Mutating a minibinder against ribosome-binding factor A

The target was ribosome-binding factor A from an unclassified Lentisphaerota bacterium.

Target sequence: MPAPDRMVRVNEILKREIADLLEKEKLMDGEYLVSVTGVSTSPNLRNAFVGISVLGGNEQIERDILRSLYKRRKELQRIIAHDLKLKYTPVLHFKTDRNIEAGDKVLQILKGLENDETHDS

Starting binder: SKRAFDQELYRLLKATPNYLDLSVPEIIAIMREALRRVGFPLSGDEIEDYGRRVKRFLRRLKARQ

Predicted structure:
């Protein structure tokens, strides 16, 4: 069982590093400021749920930003894993504030799959 | 919520004359007013960090003019 303060520290580090990365990427040509509202990482560090918010955005802009993030997800994940020297590259799941509770439920599901998961790729 | 806070912050910024030229302390003062109106929890360190990010963002917007 992972220690709670260790997970808090991991989430804080990821939150800051992801926020820095998203600012540098200048999504949608830098017209909006994308900020990270929180990070919730699975205990095995293989999955991280990343809440985002968009200054000056609306629901449609948020969707467009999320779509852009998912298109670049592997690149962003590689940069994060490299910069933080992580043993495993976490899969980043981007969502808005209104989907925070759904993200927590997905992490519970992924935690259950860790016990039965096989690598099928 | 952070979304509601960002919406109020942006509204207050846009209502400020020459908002693209605001200093970090001025941005933080506006952020604190938005926090008071929306009631979103941010620590002092988070306010400072976000204020600097907002300043960089406003600087980017100014450069596009």
């Amino acid at each position: 069982m992972p220690a709670p303060d260790r997970m808090v520290r991991v989430n804080e580090i990821l939150k800051r590093e992801i926020a820095d990365l998203l600012e540098k990427e200048k999504l949608m040509d830098g017209e909006y400021l994308v900020s990270v509202t929180g990070v919730s990482t699975s205990p095995n560090l293989r999955n991280a749920f990343v809440g985002i918010s968009v200054l000056g955005g609306n629901e449609q802009i948020e969707r467009d930003i999320l779509r852009s993030l998912y298109k670049r997800r592997k690149e962003l994940q590689r940069i994060i894993a490299h910069d933080l020297k992580l043993k495993y590259t976490p899969v980043l799941h981007f969502k808005t504030d209104r989907n925070i509770e759904a993200g927590d439920k997905v992490l519970q599901i992924l935690k259950g799959l860790e016990n039965d998961e096989t690598h099928d790729s | 919520s952070k979304r509601a806070f960002d919406q109020e912050l942006y509204r207050l910024l846009k209502a400020t004359p020459n908002y693209l030229d605001l200093s970090v302390p001025e941005i933080i003062a506006i952020m604190r007013e938005a926090l008071r109106r929306v009631g979103f929890p941010l620590s002092g360190d988070e306010i400072e960090d976000y204020g600097r990010r907002v300043k960089r963002f406003l600087r980017r917007l100014k450069a596009r003019q």

The structures, and every verdict on whether binding went up, went down or held steady, came from computation rather than measurement.

Step 1. Ser1→Glu, at the binder's N-terminus, and Leu9→Asn, in helix 1, reduced predicted binding. Ser1 had only grazed target Asp97, while Leu9 had rested against target Leu55. The variant could not be placed reliably, but an acid near an aspartate and a polar amide against a leucine were both plausible liabilities. The starting design was kept.

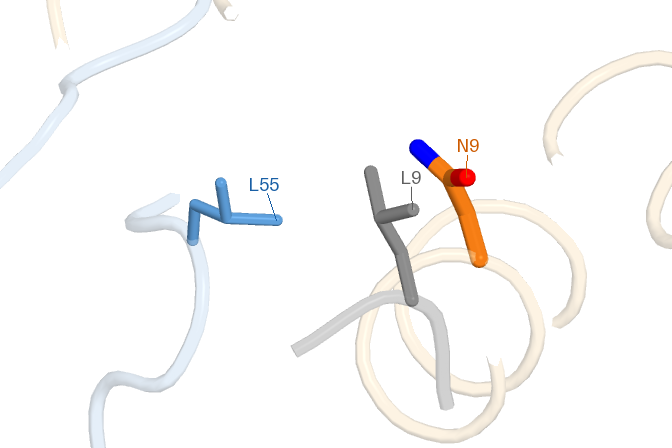
Leu9→Asn beside target Leu55, with the old side chain in gray, the new one in orange and target residues in blue. Throughout, dashed lines are the polar contacts of just the one model drawn; the description keeps to bonds found in a majority of the models.

Step 2. Ser1→Pro with Phe57→Met, in helix 3, gave a large predicted loss and was dropped. The Phe57 ring had lain across target Glu31, Tyr32, Leu33 and Leu55. Methionine is hydrophobic too, but a flexible chain may replace a broad, flat ring poorly. With no dependable bound model, the proline's share was unknown.

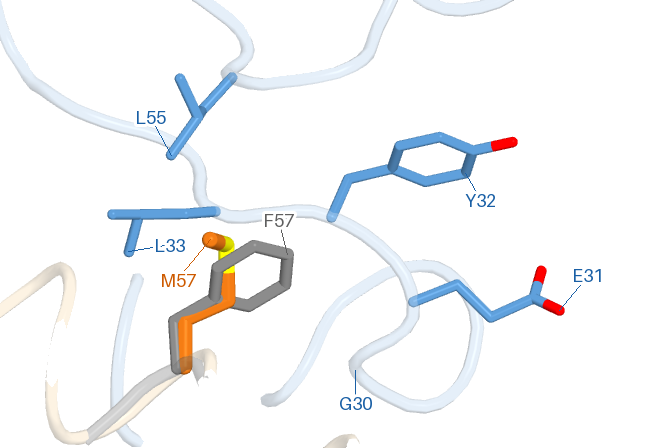
Phe57→Met near target Glu31, Tyr32, Leu33 and Leu55, with the variant laid onto the earlier pose.

Step 3. With Asp49→Glu and Tyr50→His, both in helix 3, predicted affinity fell. Asp49 had formed a salt bridge with target Arg16, and Tyr50 had covered target Leu33. Glutamate keeps the charge but moves it outward, and histidine offers less nonpolar surface. Either might have spoiled the fit, though the new contacts were uncertain. Neither was retained.

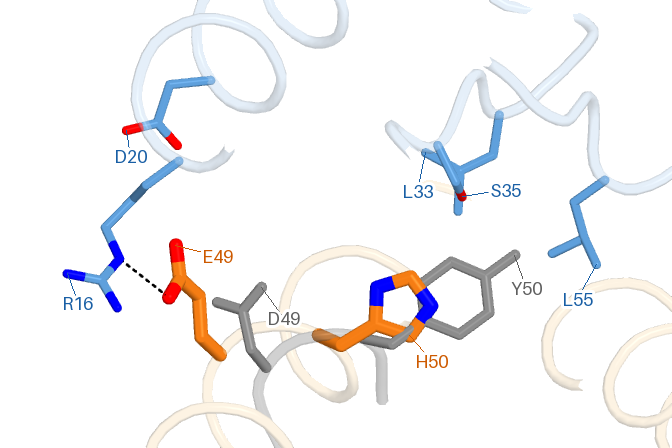
Asp49→Glu and Tyr50→His, with target Arg16, Leu33 and Ser35.

Step 4. Glu46→Lys and Arg60→Met, also in helix 3, were predicted to diminish binding. Glu46 had paired with target Lys15, and Arg60 had leaned on target Lys26. No trustworthy pose emerged, but turning a salt bridge into a meeting of two lysines was the more obvious suspect. The starting design remained the best so far.

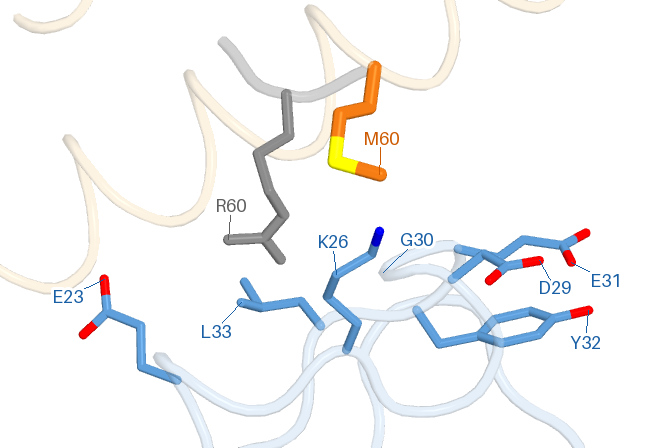
Arg60→Met near target Glu23, Lys26 and Asp29.

Step 5. The pair Tyr50→Arg and Arg64→Lys, the latter near the end of helix 3, proved deleterious in the prediction and was discarded. Arg64 had held target Asp29 through both a salt bridge and a hydrogen bond to its backbone. Lysine has shorter reach and fewer hydrogen-bonding options, while Arg50 would bring a charge to target Leu33. The uncertain placement left both explanations open.

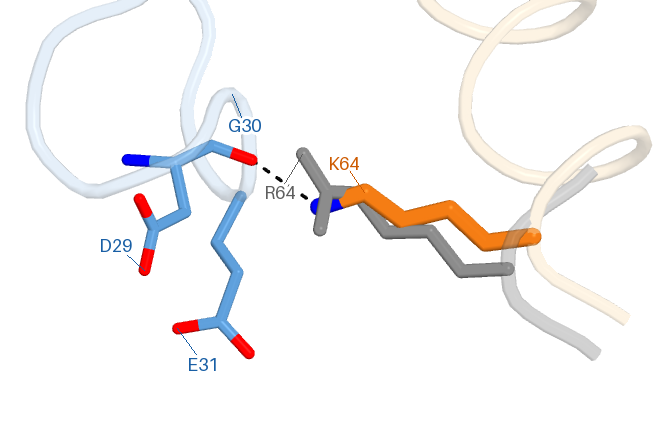
Arg64→Lys beside target Asp29, Gly30 and Glu31.

Step 6. Arg3→Gln in helix 1 and Arg53→Gln in helix 3 improved predicted binding. Arg3 had bridged to target Glu62 but also sat near the like charge of target Arg98. Neutral Gln3 hydrogen-bonded to Glu62 and lay against target Asp97, which also gained a hydrogen bond from binder Ser1. Arg53 had been close to target Arg16 while bridging to Asp20 and Glu23; Gln53 gave up those bridges and touched target Glu23 and Leu33. Relief of repulsion may have helped, although the pair could not show which mutation was responsible. This became the best design so far.

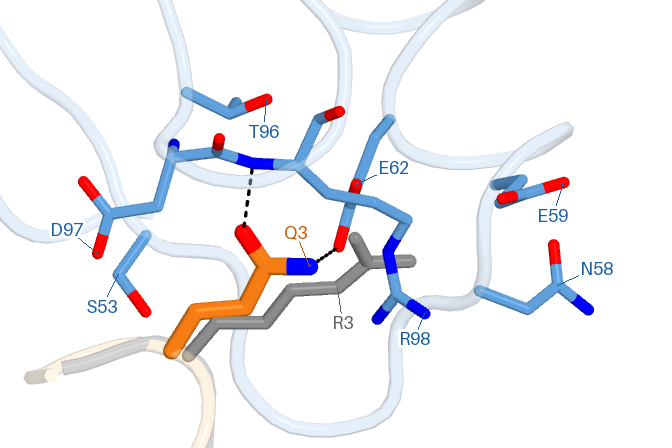
Arg3→Gln among target Glu62, Asp97 and Arg98.

Step 7. Predicted affinity fell steeply with Tyr50→Gln and Phe57→Asn. These helix 3 rings had both contacted target Leu33, and Phe57 had also reached target Glu31, Tyr32 and Leu55. Two polar amides would probably cover that hydrophobic surface badly, and the variant found no convincing position on the target. Both rings stayed.

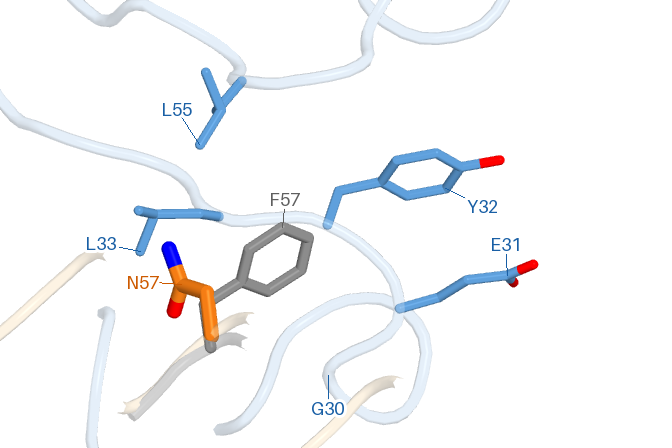
Phe57→Asn near target Tyr32, Leu33 and Leu55, with the variant laid onto the earlier pose.

Step 8. Asp6→Gln in helix 1, together with Gln53→Arg, was predicted to diminish binding greatly. Asp6 had hydrogen-bonded to target Ser53 while fitting against Leu55, and a longer, neutral side chain might not manage both. Binder Gln53 had touched target Glu23 and Leu33. Without a credible model of the complex, this step alone could not divide the blame, and the step 6 design stood.

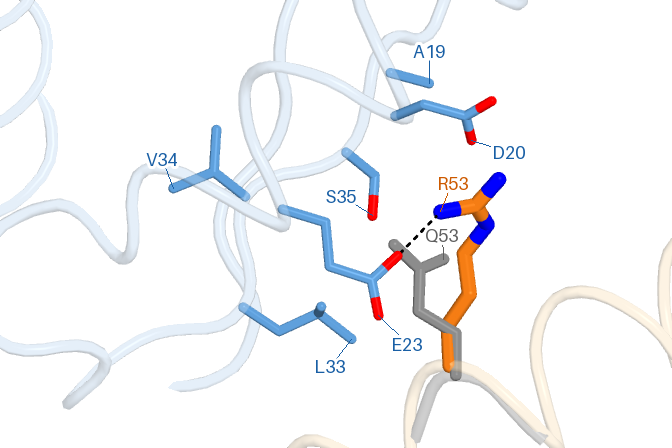
Gln53→Arg near target Ala19, Asp20, Glu23 and Leu33.

Step 9. Combining Gln3→Lys with Gln53→Arg produced a predicted loss. Lys3 replaced the hydrogen bond to target Glu62 with a salt bridge, and Arg53 recovered its bridges to target Asp20 and Glu23. However, binder Ser1 lost its bond to target Asp97, Lys2 left target Ser53, and Val54 left target Leu55. The added salt bridges were evidently not enough, perhaps because position 3 again carried a positive charge in the neighborhood of target Arg98. The pair was set aside.

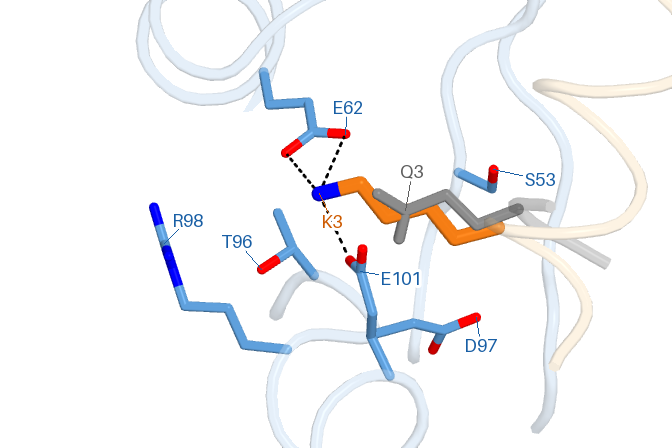
Gln3→Lys among target Glu62, Asp97 and Arg98.

Step 10. With Lys2→Tyr and Tyr10→Gly, both in helix 1, predicted affinity rose. Tyr2 lost the lysine's hydrogen bond to target Ser35 but kept contact with target Thr37 and Ser53. Tyr10 had pressed against target Leu55 and Gly56, which Gly10 hardly reached. Meanwhile binder Gln3 exchanged its bond to target Glu62 for one to the Ile52 backbone and met Thr96. Binder Asp6 reached target Val54, and Ser1 lost its bond to target Asp97. Removing a bulky ring may have let the helix settle differently, or the new ring may have suited the target's strands better. Both mutations were carried forward.

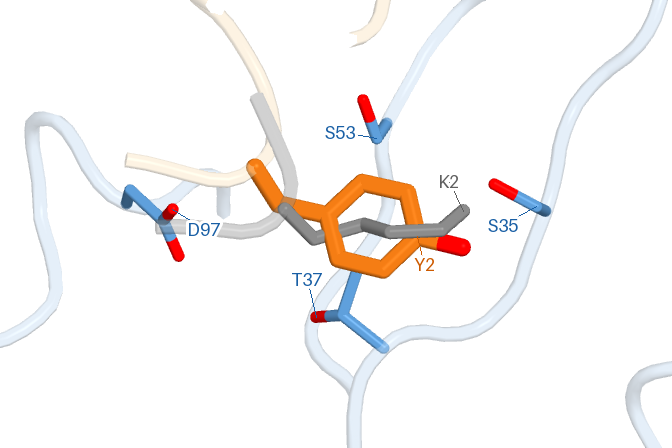
Lys2→Tyr beside target Ser35, Thr37 and Ser53.

Step 11. A large predicted loss followed Ser1→Pro and Tyr50→Phe. Ser1 had merely brushed target Asp97, and phenylalanine should still have been able to cover target Leu33, so the old contacts did not explain it and no reliable new ones were available. Either the missing hydroxyl or the proline, also present in step 2, could have mattered. Neither was kept.

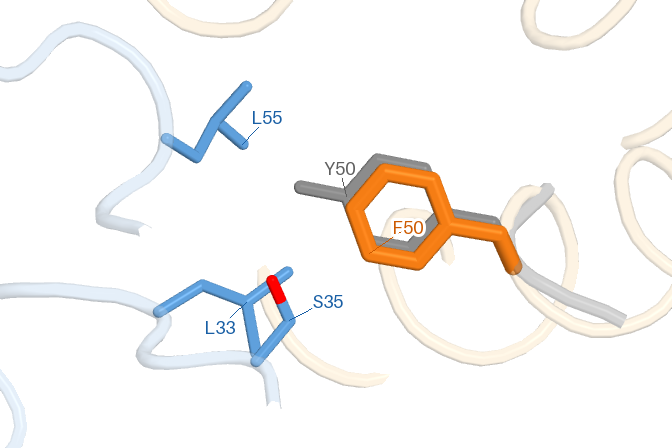
Tyr50→Phe near target Leu33, Ser35 and Leu55, with the variant laid onto the earlier pose.

Step 12. Gln3→Ile and Arg64→Leu, at opposite ends of the binder, were predicted to be deleterious. Ile3 touched target Ser53, Thr96, Asp97 and Arg98, but the hydrogen bonds to the Ile52 and Asp97 backbones were gone. Leu64 scarcely reached target Asp29 and could not bond to its backbone as arginine had. Binder Arg60 also traded a salt bridge with target Glu23 for contact with Lys26. Binder Tyr2 gained target Ser35 and Gln7 bonded to the target's Gly57 backbone, but these additions apparently did not repay the lost polar interactions. The step 10 design remained the best so far.

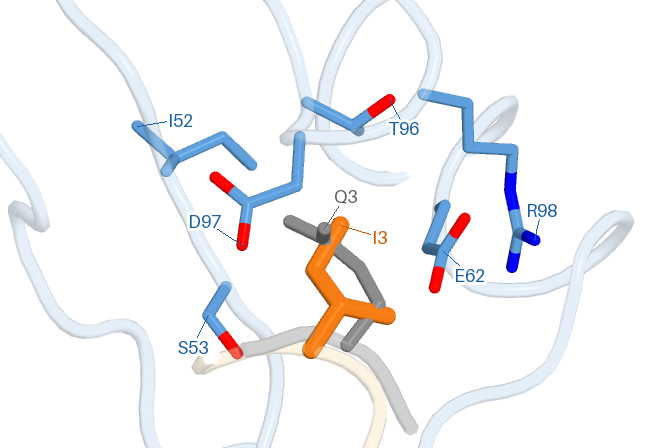
Gln3→Ile among target Ile52, Ser53, Thr96, Asp97 and Arg98.

Step 13. Tyr2→Phe and Gly10→Ala sharply reduced predicted binding. The binder adopted a different pose, with Phe2 against target Ile100 instead of Thr37 and Ser53, and Ala10 against target Leu55. The tyrosine hydroxyl may have suited that polar surface, or the added methyl may have disturbed the seating of helix 1, but the shift made either hard to judge. Tyr2 and Gly10 stayed.

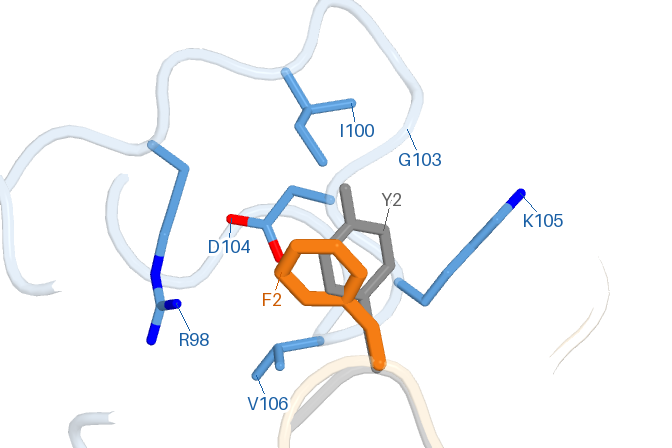
Tyr2→Phe near target Arg98 and Ile100, with the old binder laid onto the new pose.

Step 14. Gln53→Arg, on its own, gave a predicted gain. Gln53 had by then touched only target Leu33, whereas the arginine lay over target Ala19 and formed salt bridges with Asp20 and Glu23, a natural match for its long, positive side chain. Binder Arg60 lost its own bridge to Glu23, but Tyr50 hydrogen-bonded to target Ser35, Tyr2 contacted that same serine, and Val54 met target Leu33. This suggested that the predicted losses in steps 8 and 9 came from the accompanying mutations, and the gain in step 6 from Gln3, although the backgrounds differed. The variant became the best design so far.

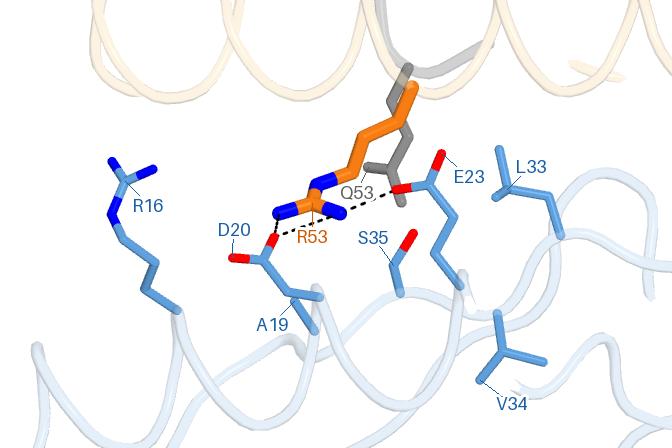
Gln53→Arg with target Ala19, Asp20 and Glu23.

Step 15. Ser1→Arg plus Phe57→Tyr brought a large fall in predicted affinity and was rejected. Ser1 had made only glancing contact with target Asp97 and Glu101, while Phe57 still lay across target Glu31, Tyr32, Leu33 and Leu55. That site may have had no room or partner for a hydroxyl, but the pose was too doubtful to tell, and Arg1 could have contributed.

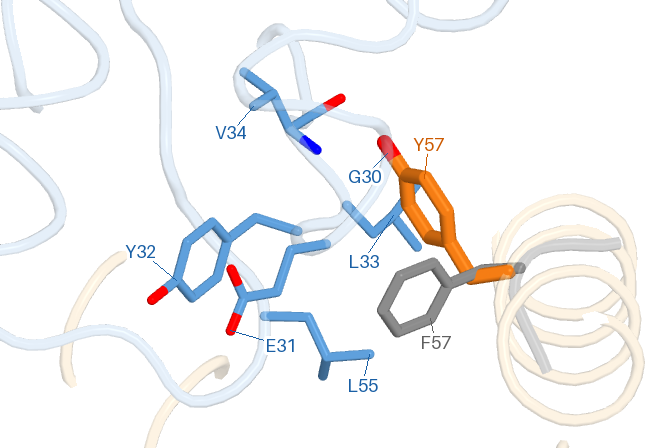
Phe57→Tyr near target Glu31, Tyr32, Leu33 and Leu55, with the variant laid onto the earlier pose.

Step 16. For Gln3→Asn and Arg64→Tyr, predicted binding was greatly reduced. Gln3 had been hydrogen-bonding to both target Glu62 and Arg98, and Arg64 to the target's Asp29 backbone. Asparagine may be too short to span the first site, and tyrosine presents a very different group to the second. No dependable complex was obtained, and neither mutation was adopted.

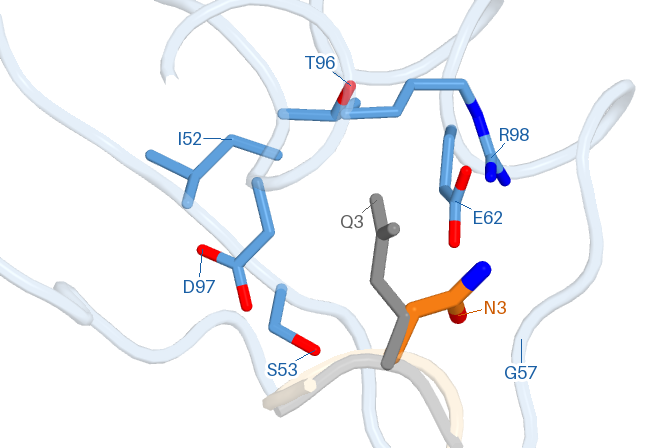
Gln3→Asn near target Glu62, Asp97 and Arg98, with the variant laid onto the earlier pose.

The best design overall came from step 14. It carried Lys2→Tyr, Arg3→Gln and Tyr10→Gly, with position 53 back at its original arginine. Its interface was modelled with confidence, and its predicted binding was far better than that of the starting design.

Final binder: SYQAFDQELGRLLKATPNYLDLSVPEIIAIMREALRRVGFPLSGDEIEDYGRRVKRFLRRLKARQ

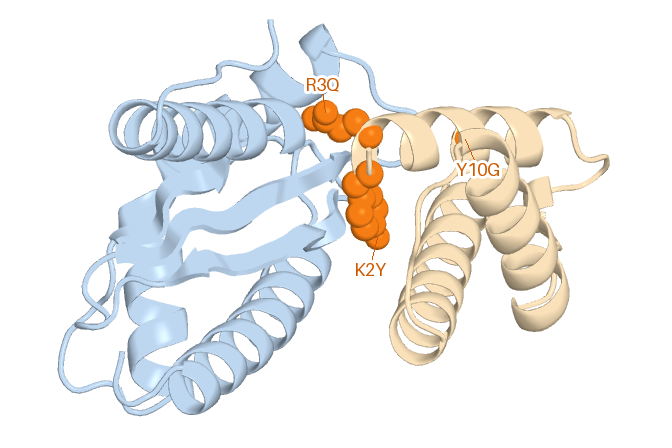
The whole final complex, with the target in pale blue, the binder in pale orange and the side chains that differ from the start as orange spheres.

The predictions favored a hydrophobic center over target Leu33 and Leu55, supplied by binder Phe57, Tyr50, Val54, Leu9 and Leu13. Every variant that replaced Phe57 or Tyr50 lost predicted affinity, even with conservative substitutions, although each carried a second mutation.

Along helix 1, they favored Tyr2 against the target's strands together with a tiny residue at position 10, and a short acid at position 6 for target Ser53. Position 3 did best with glutamine, whose neutral amide can donate to target Glu62 and accept from Arg98.

Along helix 3, they favored complementary charges: Glu46 for target Lys15, Arg56 for target Glu23 and, best supported because it was tested alone, Arg53 for target Asp20 and Glu23. Arg64 added a hydrogen bond to the target's Asp29 backbone. The changes to avoid, as far as paired mutations can show, were polar or charged replacements in the hydrophobic center, positive charge facing target Lys15 or Arg98, and side chains at positions 3 and 64 that cannot keep their hydrogen bonds.